A nanobody against a Paenibacillus tetratricopeptide repeat protein

The target was a tetratricopeptide repeat protein from Paenibacillus, or possibly one domain of it, a member of a family built from stacked pairs of helices. Its site was largely helical, combining aromatic and aliphatic side chains with polar ones, while loops supplied several charged groups.

Target sequence: MEKALLEQLNLWHRDKEYEKIIAAILEISEQERDYDAVGHLARAMNNLERYEEAVQQLLTIDKQGENDPLWHFRLGYSYYYQSQYEEAVREFEIANKLDPEDKSALMFLD

Starting nanobody sequence: EVQLVESGGGLVQPGGSLRLSCAASGSIGNIIIMAWYRQAPGKGRELVAGIFRGGGTVYADSVKGRFTISRDNAKNTLYLQMNSLRPEDTAVYYCAFSDQPGGTLSSLDYWGQGTLVTVSS

Folding the sequences together gives this model.
């Protein structure tokens, strides 16, 4: 992802302009969307409560994300708000195992 | 702009109780995670308790069963009920939050200035 685009995405995220993030990433051809681009897209979709779309995007980068606690957390978050609790628990447990010092996933397991 | 102001600290004897409050001002309709951290003299800042908008909570092992985190959505206020206080609970207590959906305890964006709790005979 280009540095200029990353800076713009971070500014839009800070300002909660999630629809601008989605629009900009969707203008990139699917073949040119890297791991970080898809991660930003899915986070923006989750922030707009577009949970099913976020899952679809996250699963396109599952090979790259399987050892990243943030990828598992985002996937679990999307499942949780779709009431897919068995799937959410599985992802949150993996996120916690991959980064035990970040207790964020544990808040969803209780 | 959101600002966090802690209150309720003070001097208390071992075994006593205190209730900390954290008032959030500004436009705060999307607070996702709220947490209490503390920093004892000469030590790093550590998580005390966190509460997720959906109600889930987490506690440091050292405070489980003694401290209760809660929030009042109508008043946009975070609370920490501290019971059975011990000298090792002496610290500056900070509230912190994230207003980003999908945020984590490691990505809290807003912090209060802190309130001192001293537990001493």
């Amino acid at each position: 992802m280009e540095k200029a685009l990353l800076e713009q995405l971070n500014l839009w995220h800070r300002d909660k302009e999630y629809e601008k993030i989605i629009a900009a990433i969707l203008e990139i051809s699917e073949q040119e969307r890297d791991y970080d681009a898809v991660g930003h897209l899915a986070r923006a979709m989750n922030n707009l409560e577009r949970y099913e779309e976020a899952v679809q995007q996250l699963l396109t980068i599952d090979k790259q994300g399987e050892n990243d606690p943030l990828w598992h957390f985002r996937l679990g978050y999307s499942y949780y708000y779709q009431s897919q609790y068995e799937e959410a628990v599985r992802e949150f447990e993996i996120a916690n195992k991959l980064d035990p010092e970040d207790k964020s996933a544990l808040m969803f397991l209780d | 702009e959101v600002q966090l102001v802690e209150s309720g600290g003070g001097l208390v004897q071992p075994g006593g109780s205190l209730r900390l409050s954290c008032a959030a001002s500004g436009s705060i309709g999307n607070i996702i995670i709220m947490a209490w951290y503390r920093q004892a003299p000469g030590k790093g800042r550590e998580l005390v308790a966190g509460i997720f908008r959906g109600g889930g909570t987490v506690y440091a092992d050292s405070v489980k069963g003694r401290f209760t985190i809660s929030r009042d959505n109508a008043k946009n206020t975070l609370y920490l009920q501290m019971n059975s206080l011990r000298p090792e609970d002496t610290a500056v207590y900070y509230c912190a939050f994230s207003d980003q959906p999908g945020g984590t305890l490691s990505s809290l964006d807003y912090w209060g200035q802190g309130t001192l709790v001293t537990v001493s005979s």

Numbering runs sequentially along each chain and follows no antibody scheme. Every structure and every effect on binding described here was computed, not measured.

In the starting model, the nanobody's CDR3 reached from target His13 and Lys16, past Asn47 and Phe73, to the stretch between Asp102 and Met107. Binder Ile33 in CDR1, Leu47 in the framework, and Phe52 and Val58 in CDR2 gathered around target Lys103, Leu106, Met107 and Phe108. Each mutant was compared with the parent sequence, meaning the best design up to that point.

The first mutation was Gly103→Leu, at a CDR3 glycine that grazed target Phe73. Computed against the parent sequence, it was negative for binding. The mutant could not be placed reliably on the target, perhaps because the loop had no room for a bulky hydrophobic group there.

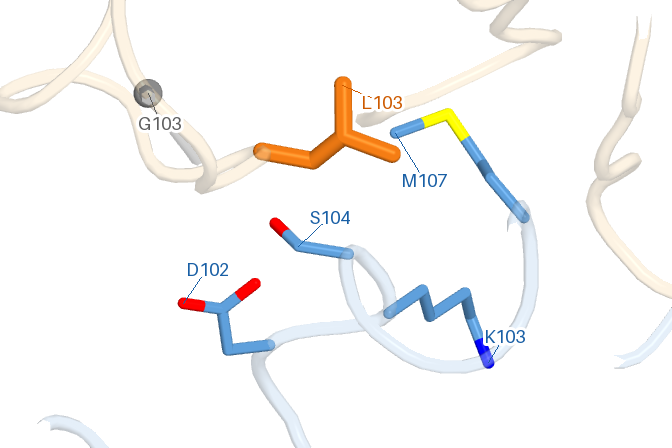
Gly103→Leu laid onto the parent's pose near target Asp102, Lys103, Ser104 and Met107, with the old side chain gray, the new one orange and target residues blue. Each close-up shows one of several predicted models, with close polar atoms joined by dashes; the text follows the consensus of the predictions, so the two can differ.

Binding was evaluated for Gly102→Leu, which replaced the adjacent glycine, in light contact with target Asn47, Phe73 and Tyr77. The mutation was predicted to hurt binding. No dependable pose emerged, and leucine may have crowded the target or restricted a backbone that needed glycine's freedom.

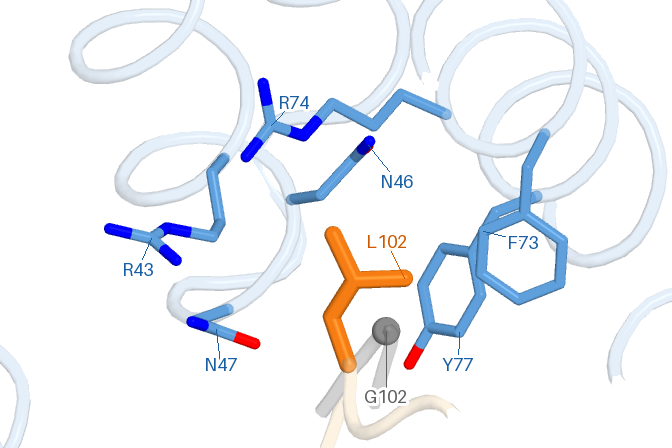
Gly102→Leu among target Asn46, Asn47, Phe73 and Tyr77.

Binder Asp99, in CDR3, lay against target Lys16 and formed a salt bridge with it. The Asp99→Asn variant was expected to bind the target worse, and its position was uncertain. Asparagine keeps the size of aspartate without the charge, which suggested that the ion pair mattered.

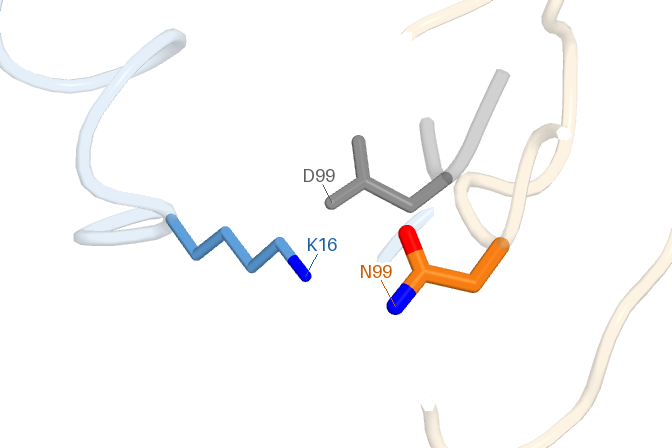
Asp99→Asn beside target Lys16.

Phe52→Tyr + Gly102→Arg altered both the CDR2 ring resting on target Met107 and Phe108 and the glycine near target Asn47, Phe73 and Tyr77. The result was a looser predicted binder than the parent sequence, with no well-defined pose. Crowding at position 102 would agree with the leucine result, but the two mutations could not be separated.

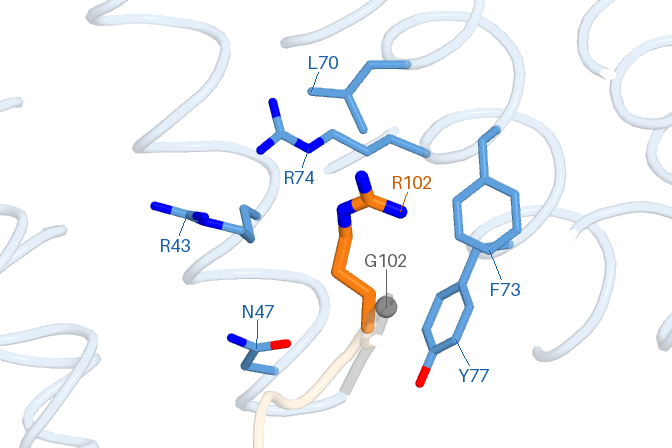
Gly102→Arg from the double mutant, laid onto the parent's pose near target Arg43, Asn47, Phe73 and Tyr77.

In Val58→Phe + Thr104→Trp, the original CDR2 valine touched target Lys103, Leu106 and Met107, and the CDR3 threonine touched target Phe73 and Ser104. The computed effect on binding was negative, and the modelled complex was unreliable. Either ring might have overfilled a space already occupied by a compact side chain.

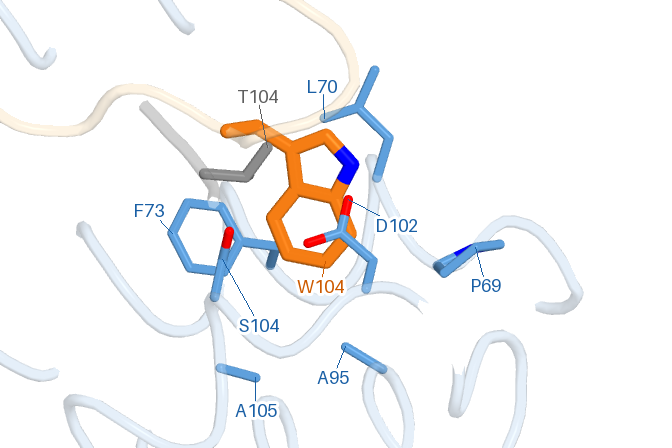
Thr104→Trp from the double mutant, near target Leu70, Phe73, Asp102 and Ser104.

Binding was next evaluated for Asp99→Arg, which reversed the charge of the residue paired with target Lys16. It was predicted to weaken binding and left the nanobody's placement in doubt. Arginine would face a like charge, so this result, as with asparagine, pointed to a need for an acid.

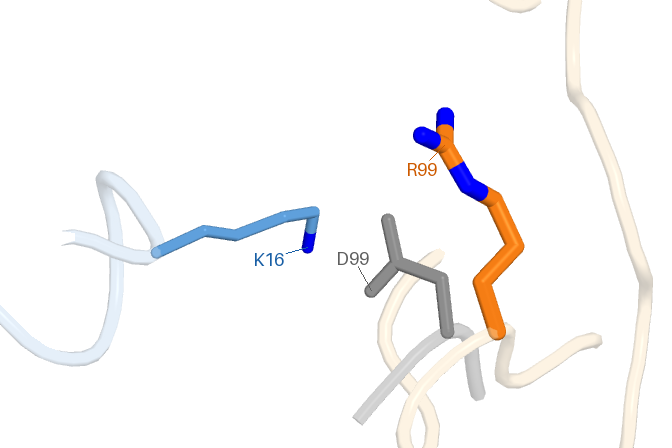
Asp99→Arg beside target Lys16.

Binder Gln100, in CDR3, lay against target His13 and hydrogen-bonded to its backbone and side chain and to target Tyr18. The Gln100→Phe variant bound worse in the prediction, without a convincing pose. A phenyl ring cannot replace the hydrogen bonds of an amide, and their loss was a likely cause.

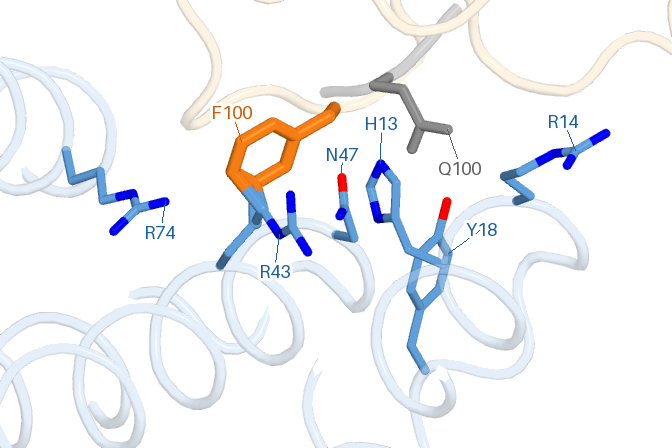
Gln100→Phe near target His13, Arg14, Tyr18 and Asn47.

The next mutation, Ile32→Gln, changed a CDR1 residue that had no persistent contact with the target. The mutant was a tighter predicted binder and became the parent sequence. Gln32 only brushed target Tyr81, too little to explain the gain, although a polar group may have suited the edge of the interface.

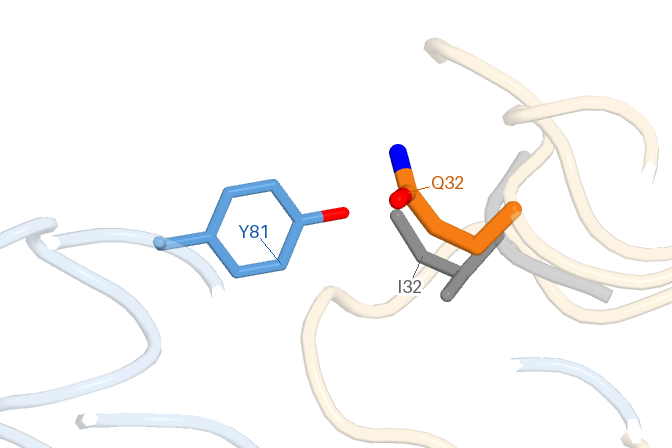
Ile32→Gln near target Tyr81.

Arg53→Met removed a charge from a CDR2 position that likewise had no lasting partner on the target. The computed outcome was flat for binding, and arginine was kept. Methionine found no partner either, suggesting that this side chain contributed little to recognition.

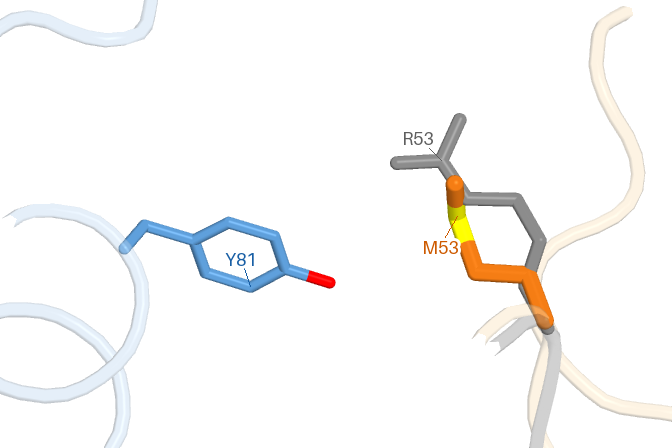
Arg53→Met, with target Tyr81 shown.

Binding was evaluated for Asp99→Glu + Leu105→Arg. The aspartate paired with target Lys16, while the CDR3 leucine nestled against target Lys103, Ser104 and Met107 and hydrogen-bonded through its backbone to Ser104. Together the mutations were predicted to hurt binding severely, and no credible pose remained. Arginine would bring a positive charge into a hydrophobic contact beside a lysine, but the longer acid at position 99 may also have been responsible.

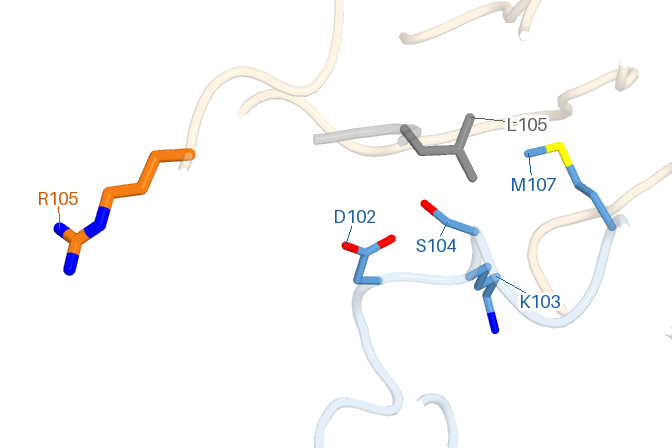
Leu105→Arg from the double mutant, laid onto the parent's pose near target Asp102, Lys103, Ser104 and Met107.

Binder Pro101, in CDR3, rested against target Asn47. The Pro101→Ala variant was predicted to bind better and was carried forward. Ala101 touched target Asn47 and Tyr77 and made a backbone hydrogen bond to Asn47. Elsewhere, binder Phe52 gained contact with target Tyr81, while binder Gln100 lost a hydrogen bond to His13. Replacing proline frees a backbone NH and relaxes the chain, which probably let the loop settle more favorably.

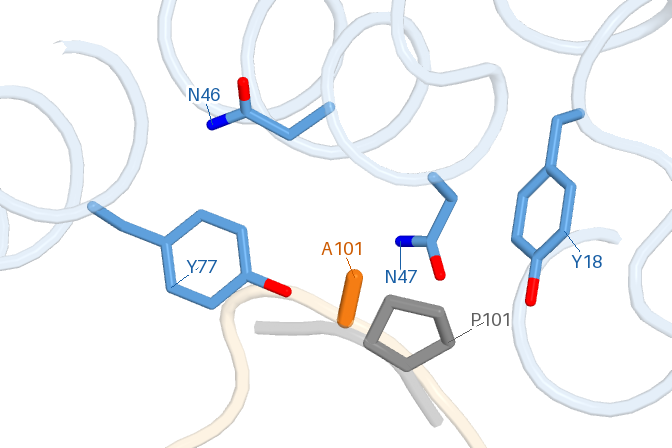
Pro101→Ala near target Tyr18, Asn46, Asn47 and Tyr77.

Phe52→Trp enlarged the binder ring that now met target Tyr80, Tyr81, Met107 and Phe108. The mutant was predicted to bind about as tightly as the parent sequence and was not retained. Tryptophan hydrogen-bonded to the backbone of Met107 but gave up the contact with Tyr81, changes that may have cancelled.

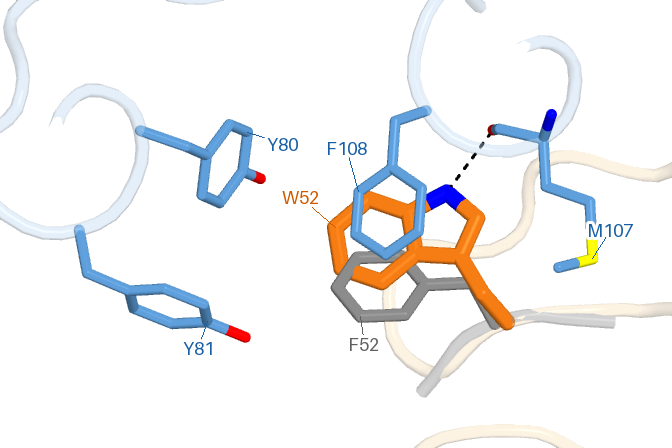
Phe52→Trp among target Tyr80, Tyr81, Met107 and Phe108.

Phe52→Arg put a flexible, charged side chain into the same aromatic surroundings. Its computed effect was positive for binding, and the mutant became the parent sequence. Arg52 still lay against target Met107 and Phe108 and hydrogen-bonded to both Tyr80 and the Met107 backbone, although binder Thr57 lost a backbone hydrogen bond to target Asp110. Arginine apparently kept useful packing while reaching the Tyr80 hydroxyl, to which neither ring had bonded.

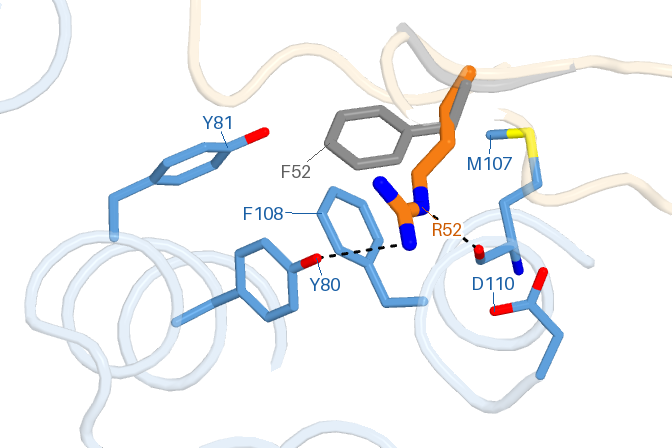
Phe52→Arg near target Tyr80, Tyr81, Met107, Phe108 and Asp110.

Binding was evaluated for Gly103→Asp, again at the binder glycine that skimmed target Phe73. It neither helped nor hurt predicted binding, so glycine stayed. Aspartate made only glancing contact with target His13 and Phe73. The position thus accepted a side chain, and a short polar one seemed easier to accommodate than leucine, although the parent had changed in between.

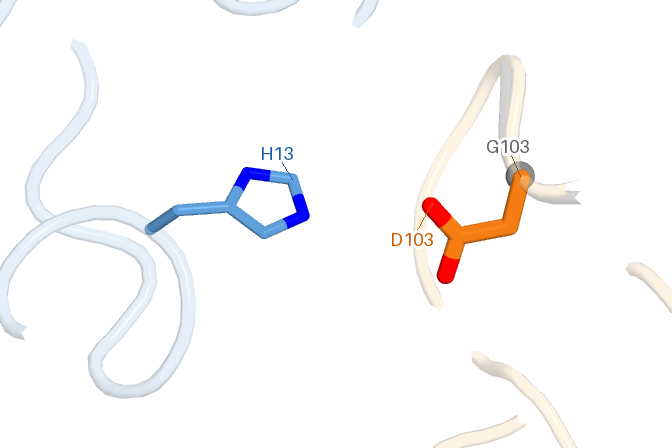
Gly103→Asp near target His13.

Binder Gly56, in CDR2, lay just within reach of target Met107. The Gly56→Arg variant was expected to bind worse. Yet Arg56 lay against Met107 and hydrogen-bonded to target Tyr80, and further hydrogen bonds appeared from the binder's Gly102 backbone to target Tyr77 and from binder Ser106 to target Asp102. The contacts did not explain the loss; competition with Arg52 or strain in the loop were possibilities.

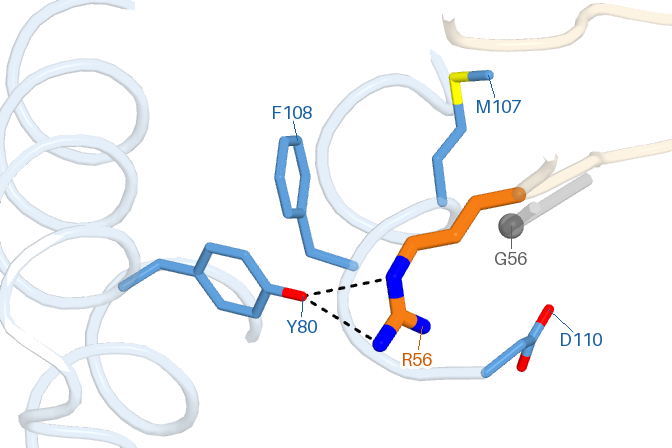
Gly56→Arg near target Tyr80, Met107, Phe108 and Asp110.

Gly29→Ser changed a CDR1 glycine in marginal contact with target Lys16. The resulting nanobody was as tight a predicted binder as the parent sequence, which was kept. Serine had no consistent contact with the target, as might be expected at a peripheral position.

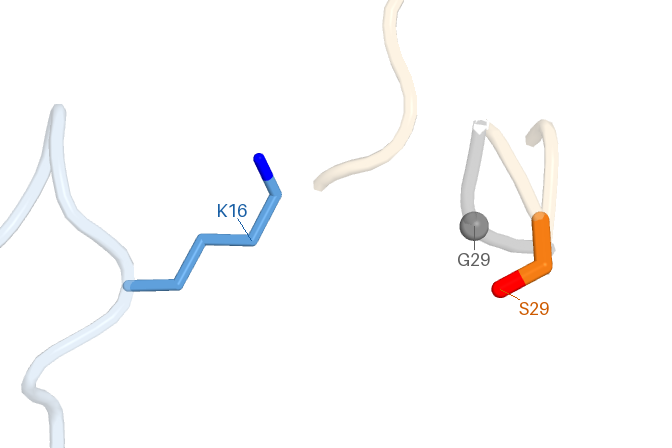
Gly29→Ser near target Lys16.

Ala101→Glu + Gly103→Ser replaced the binder alanine beside target Asn47 and Tyr77 and the glycine near target Phe73. The pair was computed to be positive for binding, and both mutations were carried forward. Glu101 kept the backbone hydrogen bond to Asn47, lay against Asn47, Tyr51 and Tyr77, and hydrogen-bonded to both tyrosines, despite the nearby like charge of target Glu49. The binder's Gly102 backbone also bonded to Tyr77, whereas Ser103 merely grazed Phe73. The contacts suggested a role for glutamate, but neither mutation was tested alone.

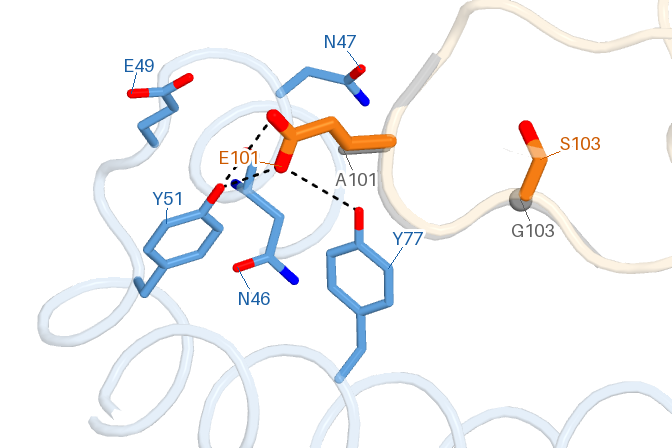
Ala101→Glu + Gly103→Ser, with target Asn46, Asn47, Glu49, Tyr51 and Tyr77.

Binding was evaluated for Arg52→Phe, which restored the original residue in place of the arginine bonded to target Tyr80 and the Met107 backbone. The reversion hurt predicted binding. Phenylalanine touched target Tyr80, Tyr81, Met107 and Phe108 but formed no hydrogen bonds, supporting the inference that packing alone was worth less here.

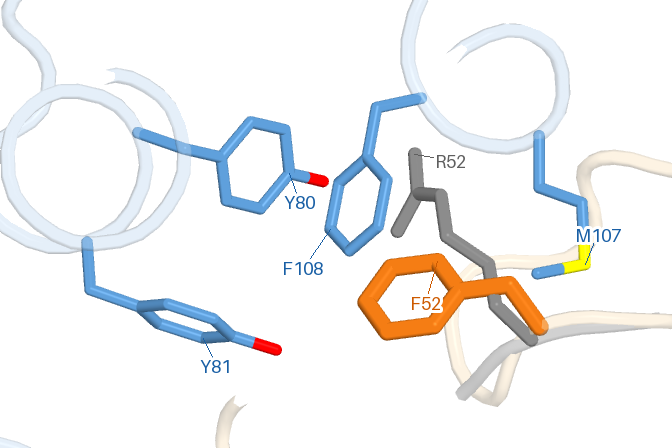
Arg52→Phe among target Tyr80, Tyr81, Met107 and Phe108.

Glu101→Asp shortened the binder acid that hydrogen-bonded to target Tyr51 and Tyr77. This variant was predicted to bind worse. Aspartate kept the backbone bond to Asn47 and contact with Asn47 and Tyr77, but bonded to neither tyrosine. Since the charge was unchanged, glutamate's advantage probably lay in its reach.

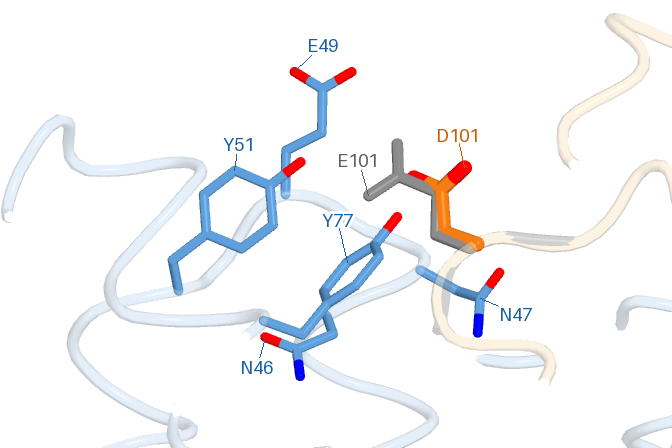
Glu101→Asp near target Asn46, Asn47, Glu49, Tyr51 and Tyr77.

The best design overall carried Ile32→Gln + Phe52→Arg + Pro101→Glu + Gly103→Ser. It was predicted to bind far better than the starting nanobody, and its interface was modelled with confidence.

Final nanobody sequence: EVQLVESGGGLVQPGGSLRLSCAASGSIGNIQIMAWYRQAPGKGRELVAGIRRGGGTVYADSVKGRFTISRDNAKNTLYLQMNSLRPEDTAVYYCAFSDQEGSTLSSLDYWGQGTLVTVSS

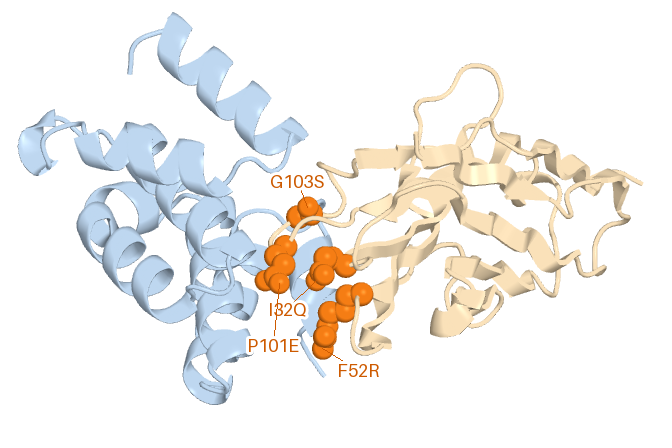
The final complex, with the target pale blue, the nanobody pale orange and side chains that differ from the start as orange spheres.

Against this target, the predictions favored a CDR3 with precisely placed polar groups: Asp99 opposite target Lys16, Gln100 against His13 and bonded to Tyr18, and Glu101, whose backbone bonded to Asn47 and whose side chain reached Tyr51 and Tyr77. In CDR2 they favored Arg52, which combined packing against target Met107 and Phe108 with hydrogen bonds to Tyr80 and the Met107 backbone. Binder Ile33, Leu47, Val58 and Leu105 provided aliphatic contact around target Lys103 and Met107, and Thr104 met Phe73, though none of these was varied alone. Glutamine was preferred to isoleucine at binder position 32, and glycine or a small polar residue suited position 103.

The predictions argued against removing the negative charge at binder position 99, a phenyl ring at 100, proline or a shorter acid at 101, and large side chains in place of the glycines at 56, 102 and 103. Aromatic rings at 58 and 104, and arginine at 105, were disfavored only within double mutants. Added bulk alone brought no predicted gain; the site appeared to reward polar groups long enough to reach its tyrosines while the existing hydrophobic contacts were preserved.